# Designing a nanobody against a sugar transporter subunit

A lone phenylalanine sits on a helix in this site, which also contains branched hydrophobic side chains, histidines and acidic residues. The target is PTS sugar transporter subunit IIA from an unclassified Anaerococcus, and the binder is a nanobody. All structures and binding outcomes here are computational predictions, not measurements.

Target sequence: MGIFDIFKKDENDDDLENEKPTKNSKEIIYSPMLGQKLDIKECIDKVFSTEIVGKGCLIVPSLGKVYSPCDGKISLLADSLHAIGISSKSGAEILIHIGIDTVELKGEGFTSHVEIYDEVKKGDLLMDFDIEKIKEAGKSLQSPIIITNTDEFDVKVLESDLEVSNTDPVLEVIAK

Starting nanobody: EVQLVESGGGLVQAGGSLRLSCVASGINVENSVLAWYRQPPGNERDWVATIVGDKTELADSVKGRFTVSRDNAKNTLYLQMNSLEPEDTATYYCWDLLYNIWGQGTLVTVSS

In silico complex, binder last:
């Protein structure tokens, strides 16, 4: 079992996986960033563009803020603050990866407003990041927004304008 | 402290094989998104392979010749390289997605 097990709240080895979502339940995932929405397959990093990590979309931010895309709980907060994981109310595991290779900044230019396991509401500010510092370091702003537990959820990329805000739906997750 | 240490590189004739190892400490390879990259001399790093859980993906240029695997008991990631070509000459790096840890790399030279 891969990295996606880190979103589980229970480290128990028995078949006490967290409760299964109600079959066919749907949940809307909003853009966590203001910017341009692109197809995940356009990502310059093949780790994301091959979709082996999960399905979703790509945002190129115009503002250095990350908002919660749903009601849920912070399930991952990377030490260098370049990645945030959220468990949604329906149990979808959402990975927000800010830029590409931005982990090399070692947290410089990133400020978290949350801690792991915090409960969050859609639209809550999770992170500030310095777009200019990322650009000055020569790093891409492409930010994958990925549903990682696709064994449990179908993912539909919703139609949207090219430019999105944190009030725009971008994904729909459907419990299998 | 999270560390990745690559080994197994060396000089090999075209058509030969090598197995690279990446020993991890401070992380659990079983629960990680791990990848191999390579950097040919004077060029940028290129993606080679990813392993996530039971799933693997390989670059088109190495499909059918390379395989990626892990040994959870040894906390080690492997890259088996068969039918090596001079174009495979590069420094090979292992990498972890969430912790952004790169190893120091291991040089593979494929002579014609």
């Amino acid at each position: 079992m891969g990295i996606f097990d880190i979103f589980k709240k229970d480290e128990n080895d028995d078949d006490l996986e967290n409760e299964k979502p109600t079959k066919n339940s749907k949940e809307i995932i909003y853009s966590p960033m203001l910017g341009q929405k692109l197809d995940i397959k356009e990502c310059i990093d093949k780790v994301f563009s091959t979709e082996i990590v999960g399905k979703g979309c790509l945002i190129v931010p115009s503002l250095g803020k990350v908002y919660s895309p749903c009601d849920g709980k912070i399930s991952l907060l990377a030490d260098s603050l370049h990645a945030i994981g959220i468990s949604s109310k329906s149990g979808a595991e959402i990975l927000i990866h800010i830029g590409i290779d931005t982990v090399e900044l070692k947290g410089e230019g990133f400020t978290s407003h949350v801690e792991i396991y915090d409960e969050v509401k859609k639209g809550d500010l999770l992170m500030d990041f310095d777009i200019e510092k990322i650009k000055e370091a020569g790093k891409s702003l492409q930010s994958p927004i990925i549903i990682t537990n696709t064994d449990e959820f179908d993912v539909k990329v919703l139609e949207s304008d090219l430019e999105v805000s944190n009030t725009d739906p971008v994904l729909e997750v459907i419990a299998k | 402290e999270v560390q990745l240490v690559e080994s197994g590189g060396g000089l090999v004739q075209a058509g030969g094989s090598l197995r690279l190892s990446c020993v991890a400490s401070g992380i659990n390879v079983e629960n990680s998104v791990l990848a191999w990259y390579r950097q040919p001399p004077g060029n940028e790093r290129d993606w080679v392979a990813t392993i996530v859980g039971d799933k693997t993906e390989l670059a088109d240029s190495v499909k059918g010749r390379f395989t990626v695997s892990r040994d959870n008991a040894k906390n080690t990631l492997y890259l088996q390289m068969n039918s090596l070509e001079p174009e495979d000459t590069a420094t090979y790096y292992c990498w972890d997605l969430l912790y952004n840890i790169w190893g120091q790399g291991t040089l593979v030279t494929v002579s014609s």

Numbering runs sequentially along each chain rather than following an antibody scheme. Each step makes replacements in the running best and is compared with it.

In the starting model, the nanobody's CDR2 gathers around target Ile52, and its CDR3 rests on target Ile3, Val47, Phe48, Leu76 and Val103. Framework residue Tyr37 hydrogen-bonds to target Asp45.

## Step 1: L98R

What does L98R, in CDR3, do to the design?

Predicted binding is essentially unchanged. Leu98 lies against target Ile3 and Leu76, whereas arginine only grazes target Ala78 and His82. The leucine's hydrophobic contacts appear dispensable, but the starting design remains the running best.

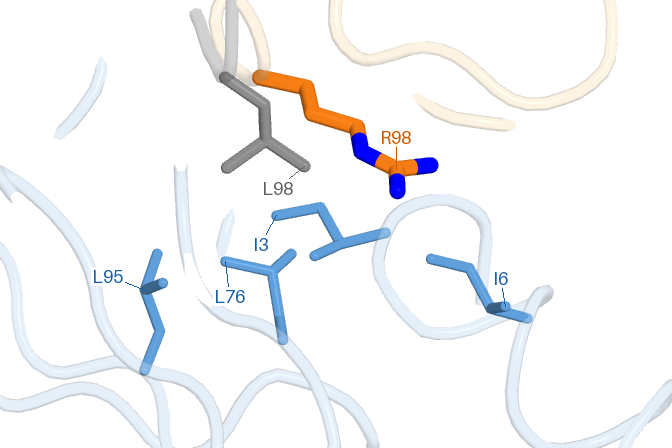
L98R beside target Ile3, Ile6, Leu76 and Leu95, with the old side chain gray, the new one orange and target residues blue. These views use one predicted model apiece and draw its polar contacts as dashes; only those that persist from model to model count as bonds in the text.

## Step 2: S32T

How does S32T, in CDR1, fare?

It is predicted to be advantageous and joins the running best. Neither serine nor threonine keeps hold of the target, although nanobody Tyr37 gains contact with target Val47. The added methyl group may act indirectly, perhaps by adjusting the loop.

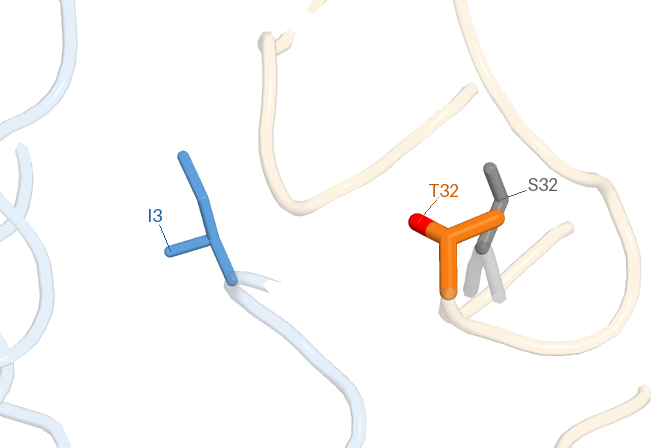
S32T with target Ile3.

## Step 3: Y99N/N100I

What follows from Y99N/N100I in CDR3?

The pair is predicted to be tolerated, without improvement, and is not kept. Asn99 gives up tyrosine's faint contacts. Asn100 lies against target His82 and Val103, while isoleucine meets target Ala78, His82, Ala83 and His97. The pose shifts, and gains and losses elsewhere may cancel.

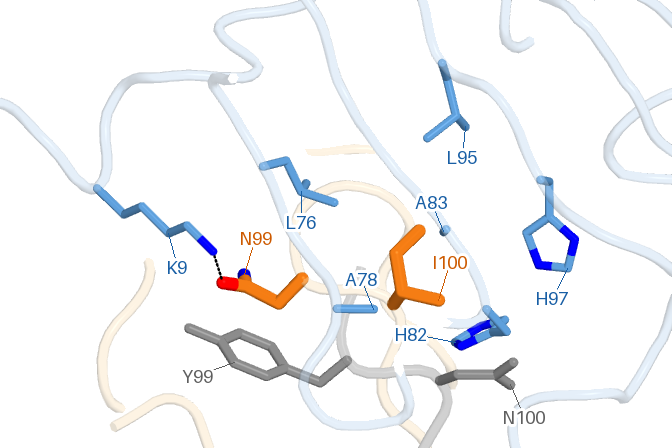
Y99N/N100I with target residues including Ala78, His82, Ala83 and His97.

## Step 4: T50V

What is the effect of T50V in CDR2?

Predicted binding is much weaker, so threonine stays. Valine keeps the contact with target Ile52 and adds target Val47, so the contacts do not explain the loss. These side chains are similar in shape, which suggests a role for threonine's hydroxyl group.

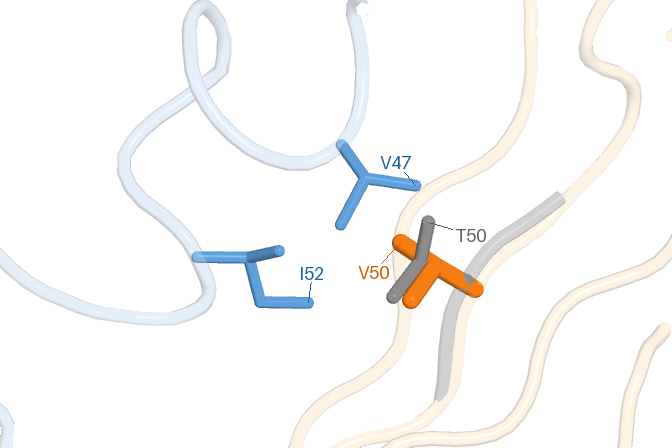
T50V with target Val47 and Ile52.

## Step 5: N31D/N100E

How does the design respond to N31D/N100E, in CDR1 and CDR3?

Predicted binding is much stronger, and both replacements enter the running best. Glu100 retains asparagine's contacts with target His82 and Val103, reaches target His97, and hydrogen-bonds to these histidines, which are natural partners for a carboxylate. Position 31 merely brushes target Ile6 instead of Lys8, while nanobody Leu97 gains target Val53. The contacts point toward glutamate, but this step cannot separate the replacements.

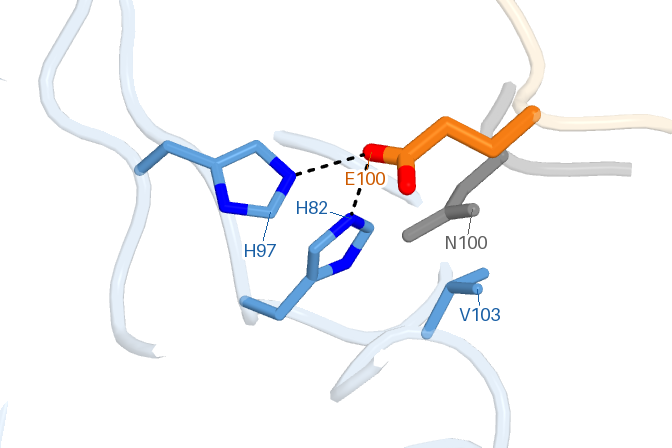
N100E with target His82, His97 and Val103.

## Step 6: E100I

What happens with E100I?

The design is predicted to bind far worse, so glutamate stays. Isoleucine still touches target His82 and His97 but cannot hydrogen-bond to them. Nanobody Leu97 also loses target Phe48, and a new salt bridge from nanobody Arg45 to target Glu104 evidently fails to compensate. This isolated replacement suggests that glutamate's hydrogen bonds offer something packing alone does not.

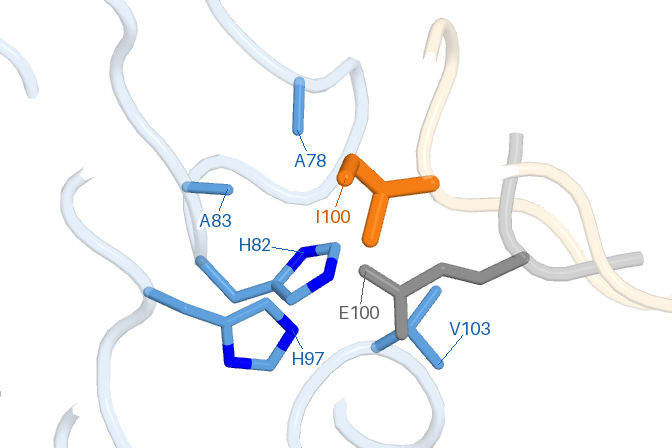
E100I with target Ala78, His82, Ala83, His97 and Val103.

## Step 7: E30R

What does the charge reversal E30R do in CDR1?

Predicted binding holds steady, and the replacement is not kept. Neither side chain has a lasting contact with the target, which probably explains why the charge matters little.

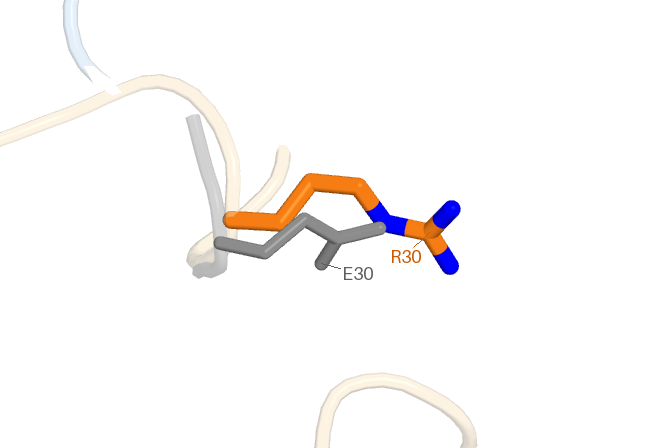
E30R, with no target residue near enough to draw.

## Step 8: T56S/L97N

How does T56S/L97N, in CDR2 and CDR3, turn out?

It is predicted to be severely damaging and is dropped. No reliable bound arrangement emerges. In the running best, Thr56 only skims target Ile52, whereas Leu97 nestles against target Phe48 and Val53. A polar amide on that hydrophobic patch is the likelier cause, though neither replacement is tested alone.

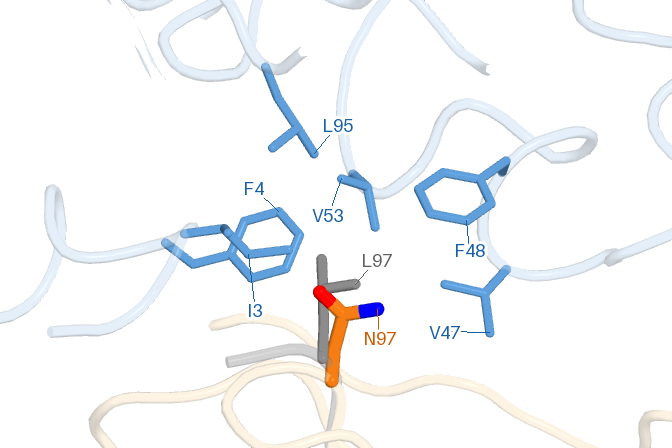
L97N with target residues including Val47, Phe48 and Val53.

## Step 9: A35E

What comes of A35E, at the end of CDR1?

Predicted binding is far weaker, with no dependable placement of the nanobody, so alanine stays. Ala35 lightly touches target Val47. A larger, charged side chain plausibly finds neither room nor a polar partner there.

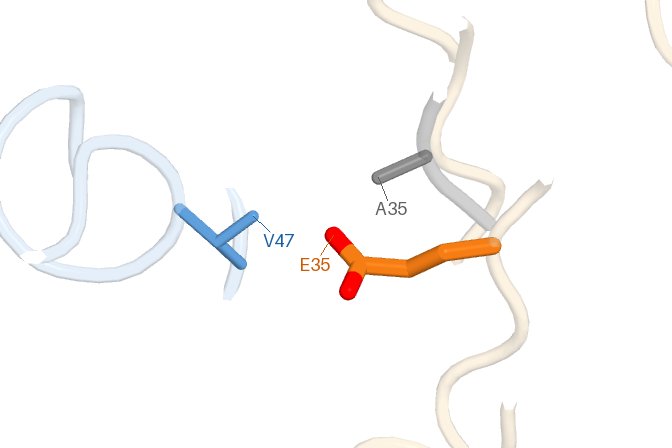
A35E with target Val47.

## Step 10: L97M

How does methionine compare with leucine in L97M?

The variant is predicted to bind worse and is set aside. Methionine preserves the contacts with target Phe48 and Val53 and adds target Ile3. Touching more is evidently not enough, and branched leucine may fit more snugly than this flexible chain.

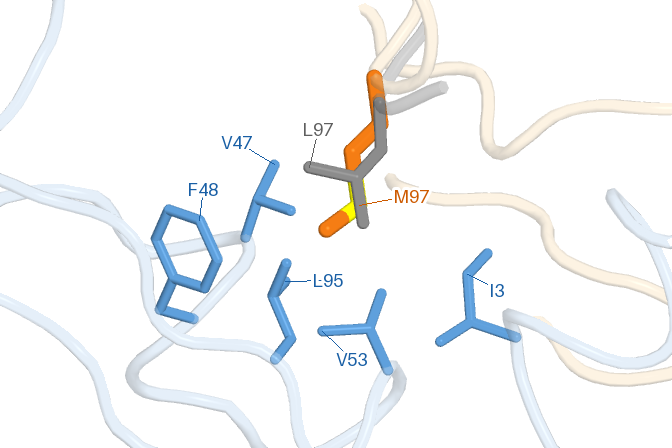
L97M with target Ile3, Val47, Phe48, Val53 and Leu95.

## Step 11: D31K/L97V

What results from D31K/L97V?

Predicted binding is much weaker, and neither replacement is kept. Lys31 grazes target Lys9 in place of Ile6. Val97 meets target Val47 instead of Phe48 and Val53, and nanobody Val33 also loses target Val53. Valine is probably too short for this patch, although the lysine may contribute to the loss.

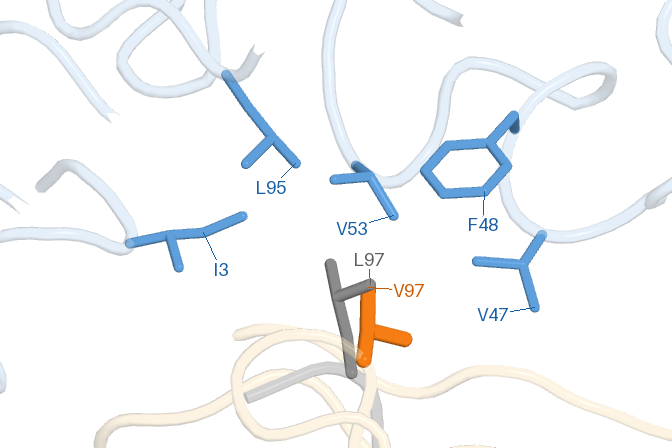
L97V with target residues including Val47, Phe48 and Val53.

## Step 12: T32N/E100D

Where does T32N/E100D leave the design?

The pair is predicted to be very damaging and is discarded. Asn32 gains a faint contact with target Ile6. Asp100 still hydrogen-bonds to target His82 and touches Val103, but loses target His97. Aspartate carries glutamate's charge on a shorter chain, so reach may be the problem, although the effect of Asn32 is not separated.

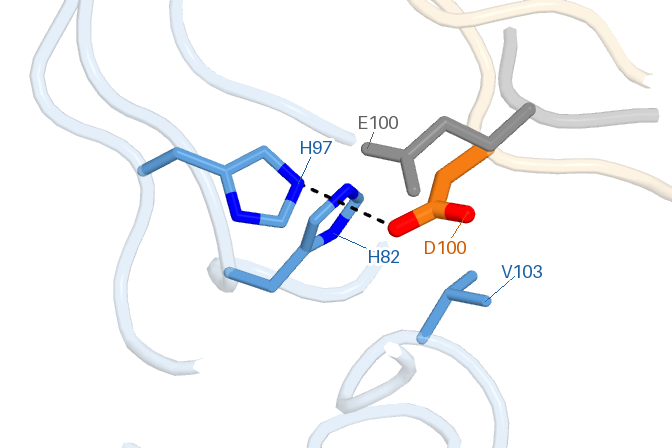
E100D with target His82, His97 and Val103.

## Step 13: L97H

What does L97H do?

The nanobody is predicted to bind far worse, so leucine stays. Its contacts with target Phe48 and Val53 give way to a model too uncertain to interpret. Histidine's flat, polar ring is probably a poor match for that nonpolar surface.

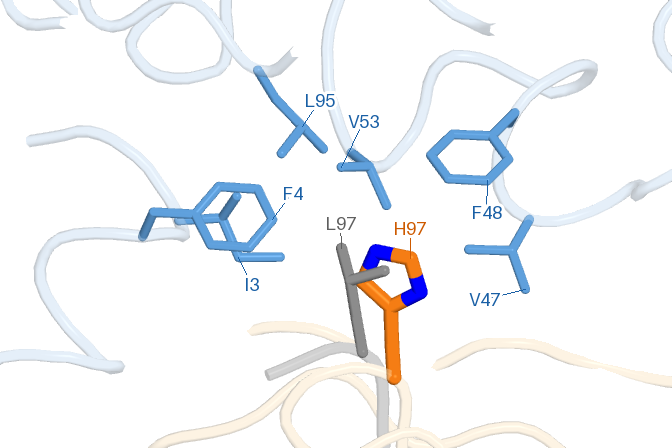
L97H with target residues including Val47, Phe48 and Val53.

## Step 14: T56N/E100D

How does T56N/E100D perform?

Predicted binding is much weaker, and the running best stands. Asn56 skims target Ile52 just as threonine does, while Asp100 keeps its hydrogen bond to target His82 but misses His97. The same loss in step 12, with a different accompanying replacement, strengthens the inference that glutamate's length matters.

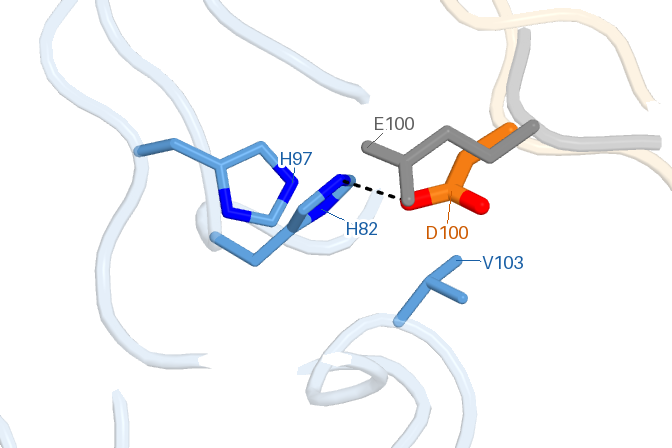
E100D from this pair, with target His82, His97 and Val103.

## Step 15: D31Y

What is the outcome of D31Y?

It is predicted to be tolerated, with no gain, and is not adopted. Tyrosine rests against target Asp5, whereas aspartate just brushes target Ile6. Nanobody Glu100 also comes near the like charge of target Asp101. Position 31 apparently needs no acid, which supports Glu100 as the main source of the gain in step 5.

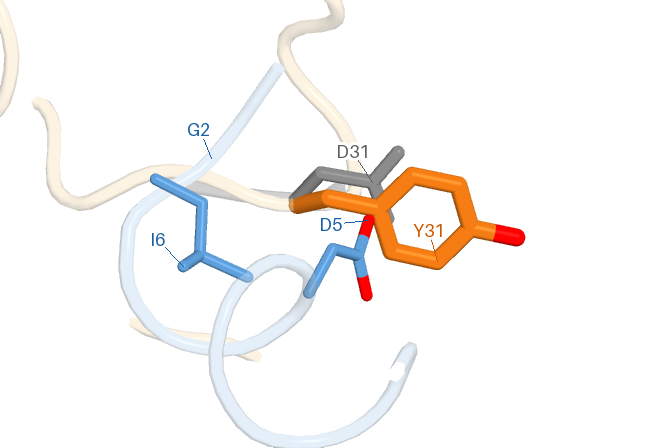
D31Y with target Gly2, Asp5 and Ile6.

## Step 16: D31N/L98Q

What difference does D31N/L98Q make?

Predicted binding stays level, and so the running best is retained. The restored Asn31 lightly touches target Ile3 as well as Ile6. Gln98 settles against target Ile6, where leucine only grazes Ile6 and Leu76. Both nanobody positions look peripheral.

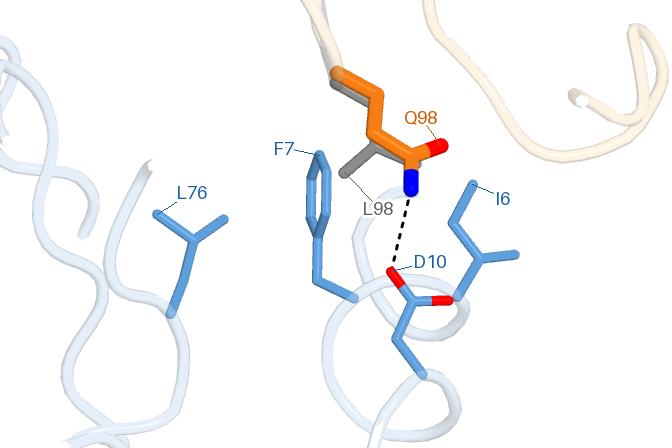
L98Q with target Ile6, Phe7, Asp10 and Leu76.

## Step 17: W95V

How does W95V, at the base of CDR3, affect the design?

It is predicted to be highly damaging, so tryptophan stays. Trp95 lies against target Val47, and with valine no trustworthy complex emerges. The large ring may both cover that target residue and support the nanobody's own loop.

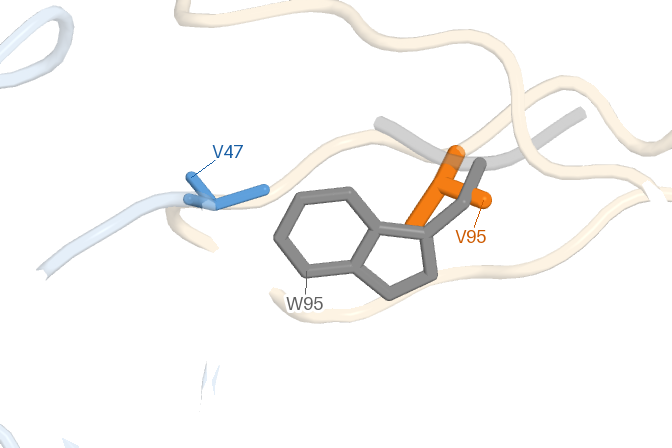
W95V with target Val47.

## Step 18: D31Y/K55E

What does D31Y/K55E, in CDR1 and CDR2, bring?

Predicted binding is about the same, and the pair is not kept. Tyr31 trades aspartate's slight contact with target Ile6 for packing and a hydrogen bond with target Lys9. Glu55 leans on target Ile52 as lysine does, suggesting that this contact depends on the side chain's carbon stem rather than its charge.

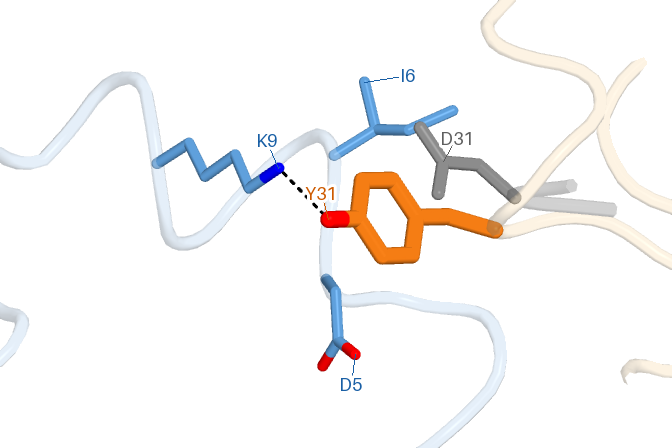
D31Y with target Asp5, Ile6 and Lys9.

## The best design

The best design comes from step 5 and carries N31D/S32T/N100E. It is predicted to bind far better than the start, and its interface is modelled with confidence.

Final nanobody: EVQLVESGGGLVQAGGSLRLSCVASGINVEDTVLAWYRQPPGNERDWVATIVGDKTELADSVKGRFTVSRDNAKNTLYLQMNSLEPEDTATYYCWDLLYEIWGQGTLVTVSS

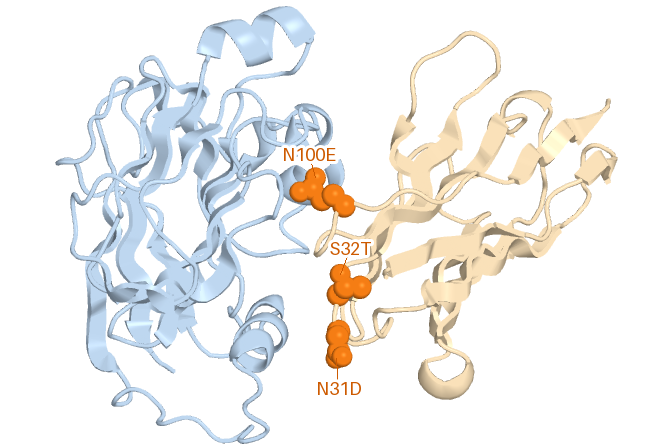
The final complex, with the target pale blue, the nanobody pale orange and side chains that differ from the start as orange spheres.

## What this target wants from a binder

The predictions favor glutamate at nanobody position 100, where it hydrogen-bonds to target His82 and His97. Isoleucine lacks the chemistry, and aspartate appears to lack the reach.

They also favor close hydrophobic packing: Leu97 against target Phe48 and Val53, and Trp95 with a small Ala35 beside target Val47. Avoid polar or shorter side chains at nanobody position 97, where even methionine falls short, as well as valine at 95 and glutamate at 35. Threonine is preferred to valine at 50 and to serine at 32, for reasons the contacts leave unclear.

Nanobody Val33, Tyr37, Arg45, Trp47, Val52 and Glu57 also line the interface, with Arg45 forming a salt bridge to target Asp101, but their alternatives are untested. Nanobody positions 30, 31, 55 and 98 accept varied side chains with little predicted effect, so they offer room for change but no evident gain.